# Changing a nanobody against profilin

A tyrosine sits on a helix of profilin from Rhabditida, offering a binder a broad aromatic ring among mostly polar and charged neighbours. This helical surface is the target site, and the binder is a nanobody (VHH). All structures and binding effects here are computed, not measured.

Target sequence: MSGWNAYIDNLMSSSDGIKKAAIIGYPDASVWAHSEGAALFNVIEPELKKFASLFDNINAVPSTGADLEGIHYIVPRIDENLIFGKKDKSGFFAAKTKSVILIAIYEGENAVGSEVRSAVEKLAEYLTDSGY

Starting nanobody: QVQLQESGGGLVQAGGSLRLSCTTSGFKGGYFITSWFRQAPGEEREFVGAISFAGDRTDYADSVKGRFTISRDNAKNTFYLQMNSLKTEDTAVYYCAKDSNGRGYRSESEYDYWGQGTQVTVSS

Numbering is sequential along each chain, not by an antibody scheme. That tyrosine is target Y126, and at the start binder Y31, I33 and F53 lie against it, while binder R103 forms a salt bridge with target D129. Each mutant changes the working design, the best nanobody so far.

## N101→R

Q: What happens when arginine replaces this CDR3 asparagine?

A: Predicted affinity rises, and the change is kept. N101 only grazes target D129, and arginine grazes both Y126 and D129. Elsewhere, binder D56 gains a hydrogen bond to target W4, and binder R57 bonds to and rests against target Y132. A positive charge near an aspartate may also help.

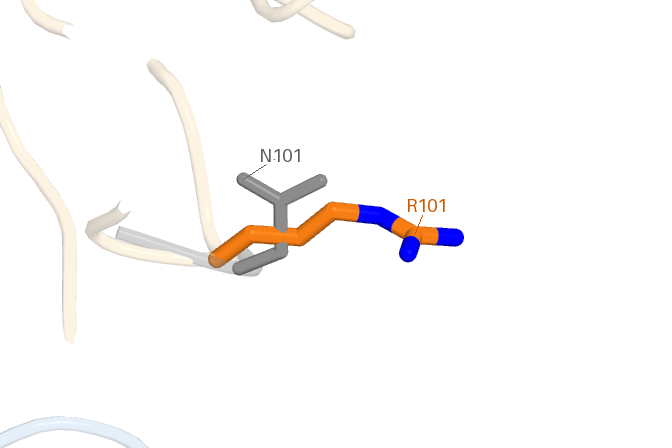
N101→R, with the old side chain gray and the new one orange; target residues, blue in close-ups, are too distant to appear here. Each close-up shows one of several predicted models, with close polar atoms joined by dashes; only those that persist from model to model count as bonds in the text.

## F53→L

Q: Can leucine stand in for this CDR2 phenylalanine?

A: The mutant is predicted to bind far worse and is set aside. F53 lies against target A6, Y7, N10 and Y126, and its backbone bonds to Y126. The mutant cannot be placed reliably, suggesting that the interface, as arranged here, relies on the larger ring.

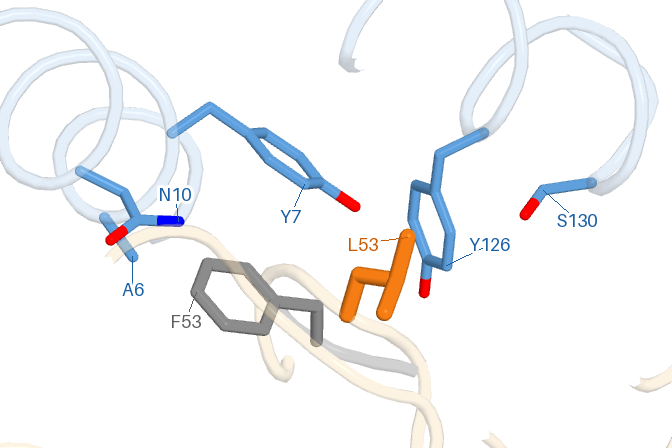
F53→L laid onto the earlier pose, with target A6, Y7, N10, Y126 and S130.

## G102→P

Q: How does proline fare in place of this CDR3 glycine?

A: Predicted affinity falls sharply, so glycine stays. Its backbone hydrogen-bonds to target S130, whereas the mutant yields no trustworthy complex. Proline restricts the backbone and lacks an amide hydrogen, either of which could disturb the loop.

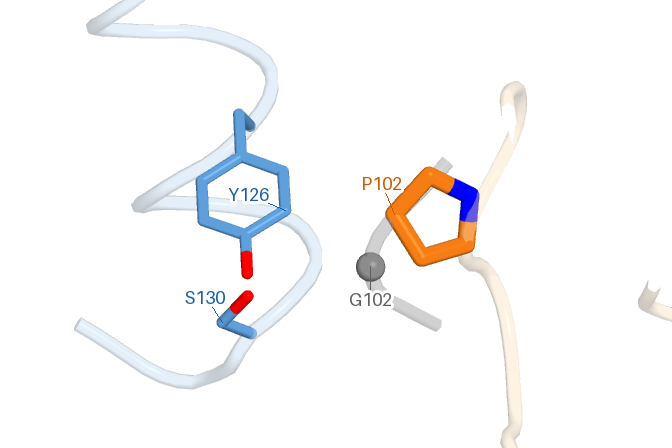
G102→P laid onto the earlier pose, with target Y126 and S130.

## T34→D

Q: What does a negative charge do at this CDR1 position?

A: The mutant is predicted to bind better and becomes the working design. Neither residue holds a lasting target contact, but the nanobody shifts. Binder K28 gains a salt bridge to target E115, and binder G29 trades a backbone bond to target K122 for bonds to S13. Binder Y31 stops packing against target Y7 and N10. The benefit seems indirect, perhaps through the shape of CDR1.

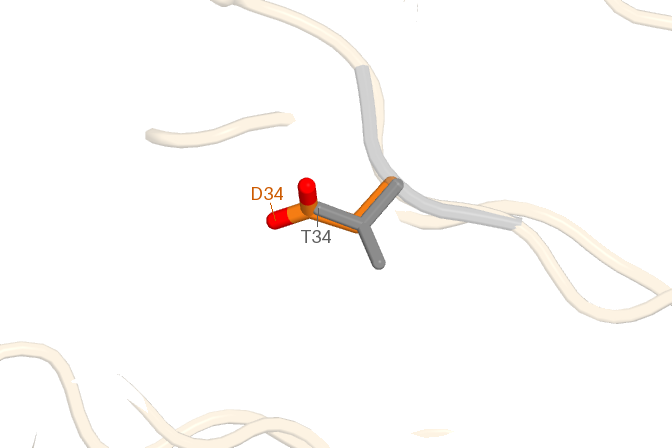
T34→D, with the old binder laid onto the new pose and no target residue near enough to draw.

## K28→S + R57→Q

Q: What follows from removing a positive charge from both CDR1 and CDR2?

A: Predicted affinity falls, and neither change is kept. Serine gives up K28's packing against target S14 and its bridge to E115. Position 57 switches its hydrogen bond from target S130 to Y132. As the pose shifts, binder Y31 gains packing, but binder G29 and G30 lose bonds to target S13 and K122, respectively. The lost bridge is a plausible cause, though neither change is tested alone.

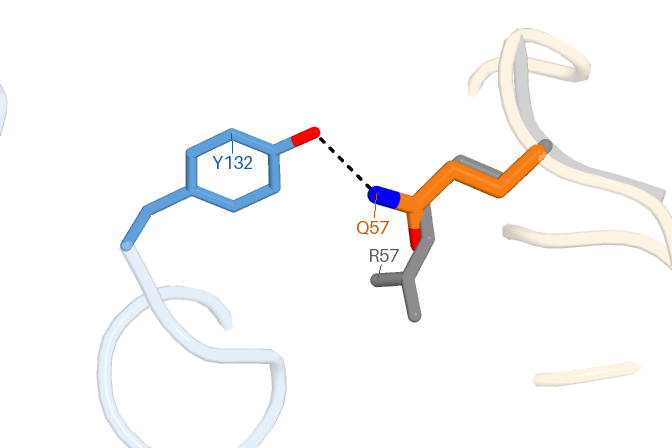
R57→Q beside target Y132, with the old binder laid onto the new pose.

## A54→W

Q: What if this CDR2 alanine becomes tryptophan?

A: A large fall in predicted affinity leaves alanine in place. Its methyl group nestles against target G3 and Y7, while the mutant has no dependable pose. There is probably too little room for an indole ring.

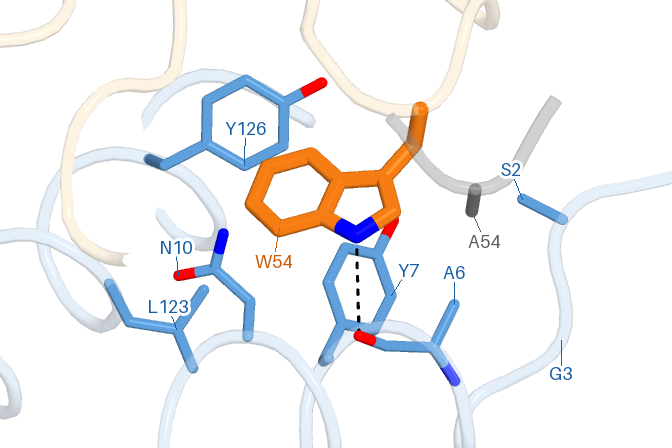
A54→W among target residues including G3, A6, Y7 and N10.

## G30→I

Q: How does a branched side chain do in place of this CDR1 glycine?

A: It is predicted to bind far worse and is dropped. G30 makes backbone hydrogen bonds to target N10 and K122; isoleucine instead presses against N10, L11, S14, A119 and K122. Binder G29 moves its bonding from target S13 to S14, and binder K28 gains a bridge to target D16. The added contacts apparently cannot repay the disturbed backbone bonds.

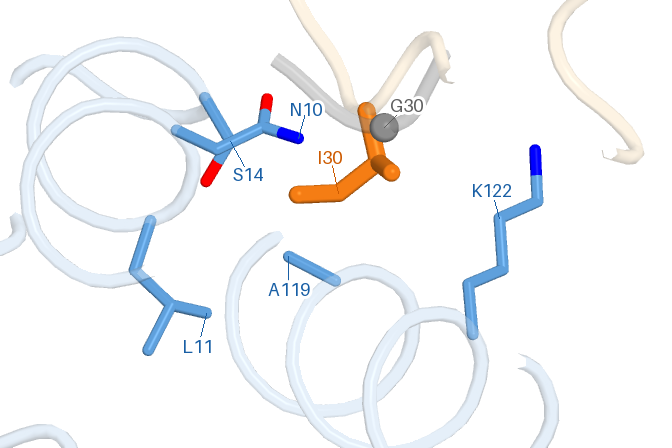
G30→I with target N10, L11, S14, A119 and K122.

## Y31→T

Q: What comes of exchanging this CDR1 tyrosine for threonine?

A: Predicted affinity falls steeply, so tyrosine remains. Both residues bond to target N10 through their backbone. Binder G30 loses its bond to target K122, while binder R103 gains a bridge to target E125. These contacts do not explain so large a loss.

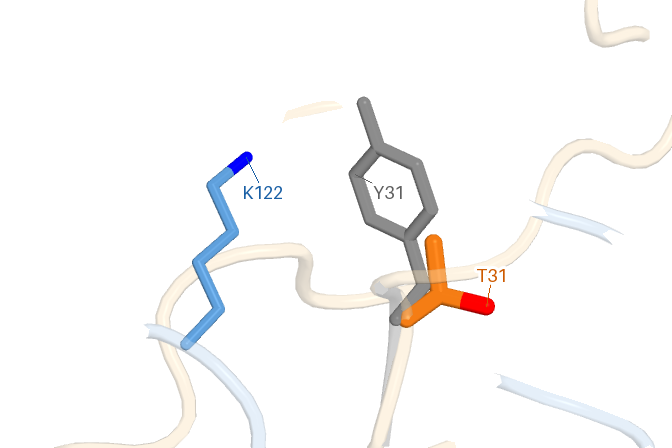
Y31→T near target K122.

## G102→L

Q: What does leucine do in place of this CDR3 glycine?

A: Predicted affinity rises greatly, and leucine joins the working design. Glycine by now only brushes target Y126, whereas leucine packs against Y126, D129 and S130. Binder F32 and F53 also gain contact with target Y7, although binder G30 and Y31 lose backbone bonds to target K122 and N10, respectively. Leucine probably covers the tyrosine's nonpolar surface without constraining the backbone as proline does.

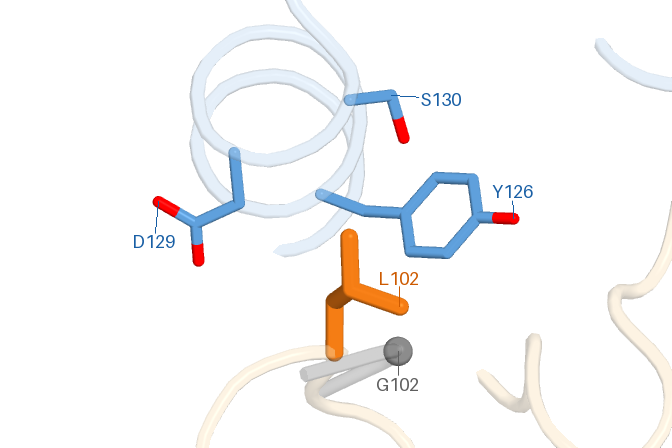
G102→L with target Y126, D129 and S130.

## S52→F + F53→L

Q: How do these adjacent CDR2 changes fare together?

A: The pair is predicted to bind better, and both are carried forward. Position 52 only skims target Y126, before and after. L53 keeps the packing against target A6, Y7 and N10 and adds a backbone bond to Y7. Binder Y31 regains its bond to target N10 and binder A54 meets target G3, while binder F32 leaves target Y7.

F53→L alone fared far worse, but in an earlier design with a different pose. Either F52 or the intervening changes could account for the difference.

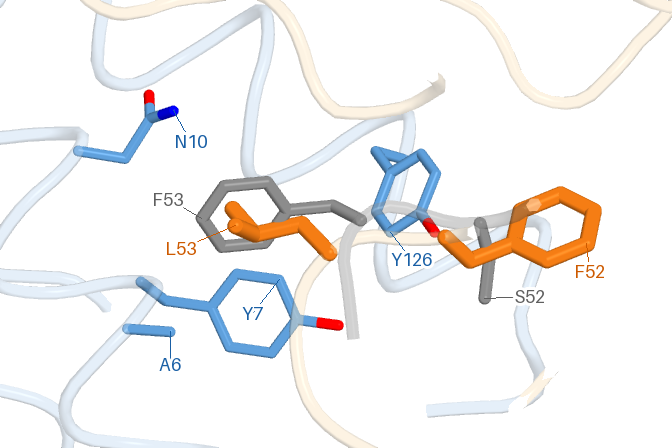
S52→F + F53→L with target A6, Y7, N10 and Y126.

## F32→M

Q: Can methionine take over from this CDR1 phenylalanine?

A: The mutant is predicted to bind much worse, and F32 stays. The ring lies against target N10, K122, L123 and Y126; methionine keeps all but N10. Binder Y31 also loses its bond to target N10, and binder R101 its bridge to target E125. A rigid, flat ring may brace this region better than a flexible chain.

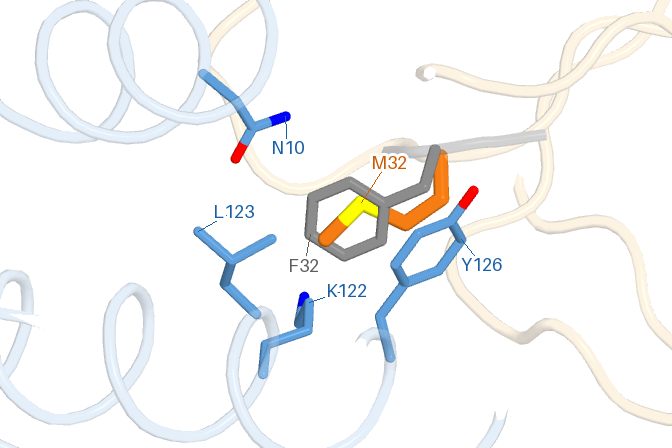
F32→M with target N10, K122, L123 and Y126.

## R103→K

Q: Does it matter which positive residue occupies this CDR3 position?

A: Predicted affinity is about the same, and the working design retains arginine. Both residues rest against target D129 and form a salt bridge with it, suggesting that charge and reach matter more than the exact end group.

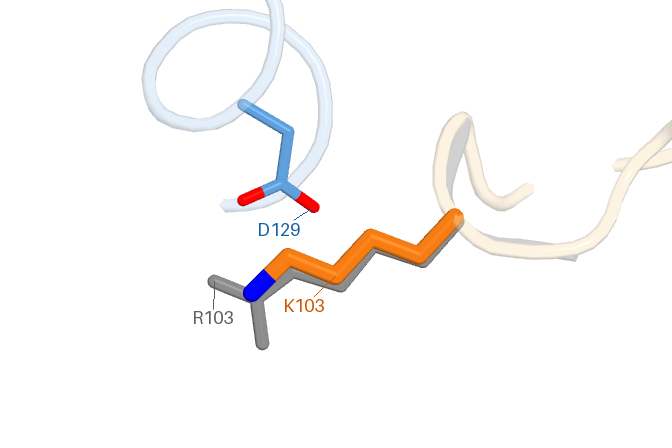
R103→K beside target D129.

## G55→D

Q: What is the effect of aspartate in place of this CDR2 glycine?

A: Predicted binding hardly moves, so the change is not adopted. Neither residue makes a persistent target contact, which may be why the added charge is tolerated.

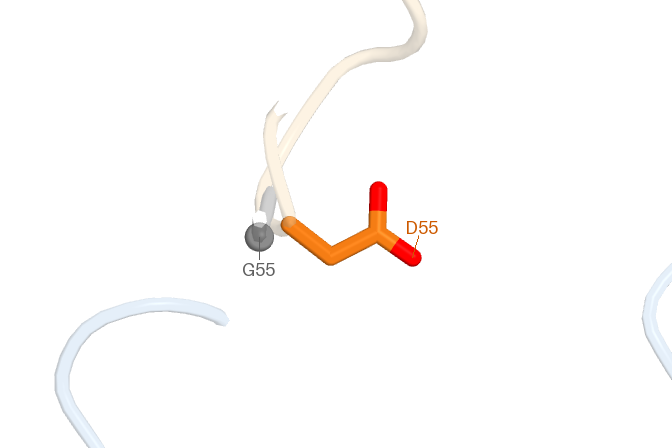
G55→D, with no target residue close enough to show.

## F32→W + S100→D

Q: What happens with a larger ring in CDR1 and an acid in CDR3?

A: Predicted affinity falls a long way, and both changes are discarded. F32 packs against target N10, K122, L123 and Y126, and S100 lightly touches K122 and Y126. No reliable pose emerges for the mutant. Tryptophan may crowd the site, or aspartate may unsettle CDR3; their effects cannot be separated.

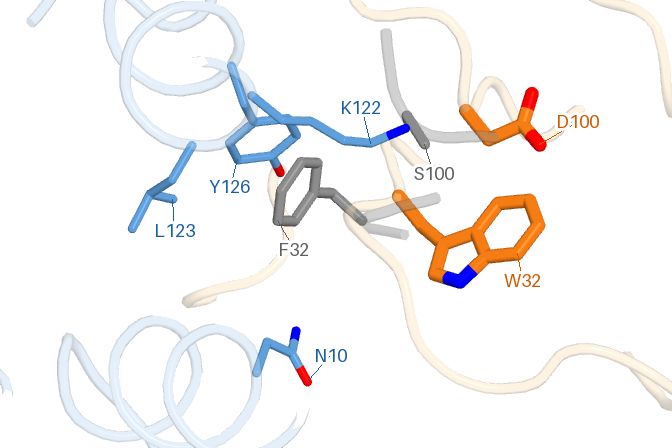
F32→W + S100→D with target N10, K122, L123 and Y126.

## G29→D + R103→S

Q: What if CDR1 gains an acid while CDR3 loses a base?

A: This mutant is predicted to bind far worse, leaving the working design unchanged. G29 bonds through its backbone to target S13, and R103 bridges to target D129. The mutant's placement is uncertain. Serine cannot form that bridge, and aspartate may strain the glycine-rich loop, so either change could be responsible.

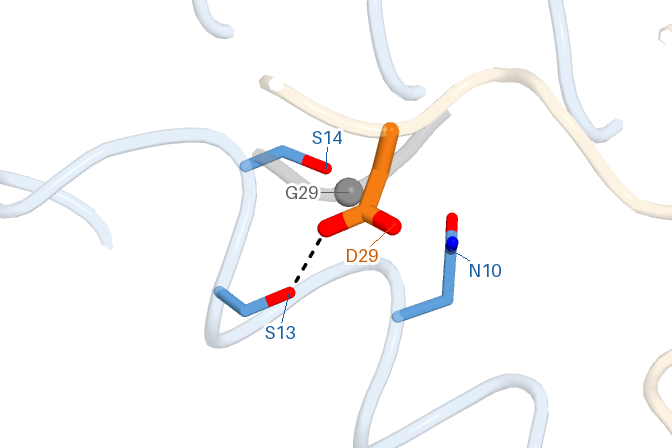
G29→D with target N10, S13 and S14.

## The resulting design

The best design carries T34→D + S52→F + F53→L + N101→R + G102→L. It has a confidently modelled interface and is predicted to bind far better than the start.

Final sequence: QVQLQESGGGLVQAGGSLRLSCTTSGFKGGYFIDSWFRQAPGEEREFVGAIFLAGDRTDYADSVKGRFTISRDNAKNTFYLQMNSLKTEDTAVYYCAKDSRLRGYRSESEYDYWGQGTQVTVSS

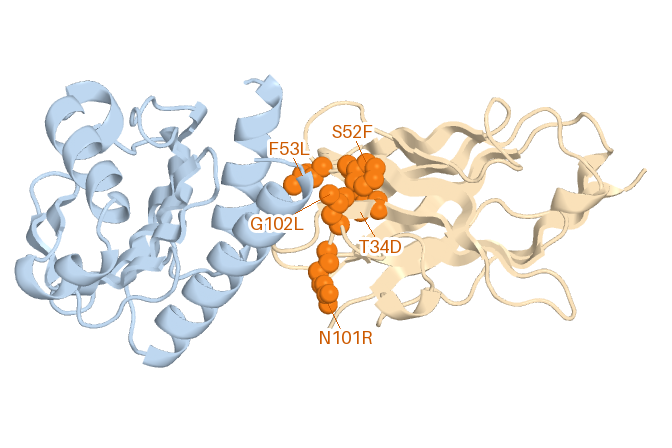
The whole final complex, with the target pale blue, the binder pale orange and side chains that differ from the start as orange spheres.

## What this target wants from a binder

The predictions favor nonpolar cover for target Y126, supplied by binder F32, I33 and L102. Beside target Y7, they favor a small residue at binder position 54 and a hydrophobic one at 53, where leucine suits the final setting that includes F52. Binder D34 appears to help indirectly.

Around this core, they favor glycines at binder positions 29 and 30, whose backbones bond to target S13 and N10, and tyrosine over threonine at 31. Positive side chains at 28, 101 and 103 pair with target E115, E125 and D129, respectively, and lysine serves about as well as arginine at 103.

The predictions argue against bulk at binder positions 30 and 54, proline at 102 and methionine at 32. Tryptophan at 32 and loss of charge at 28 or 103 also call for caution, though each is tested only alongside another change.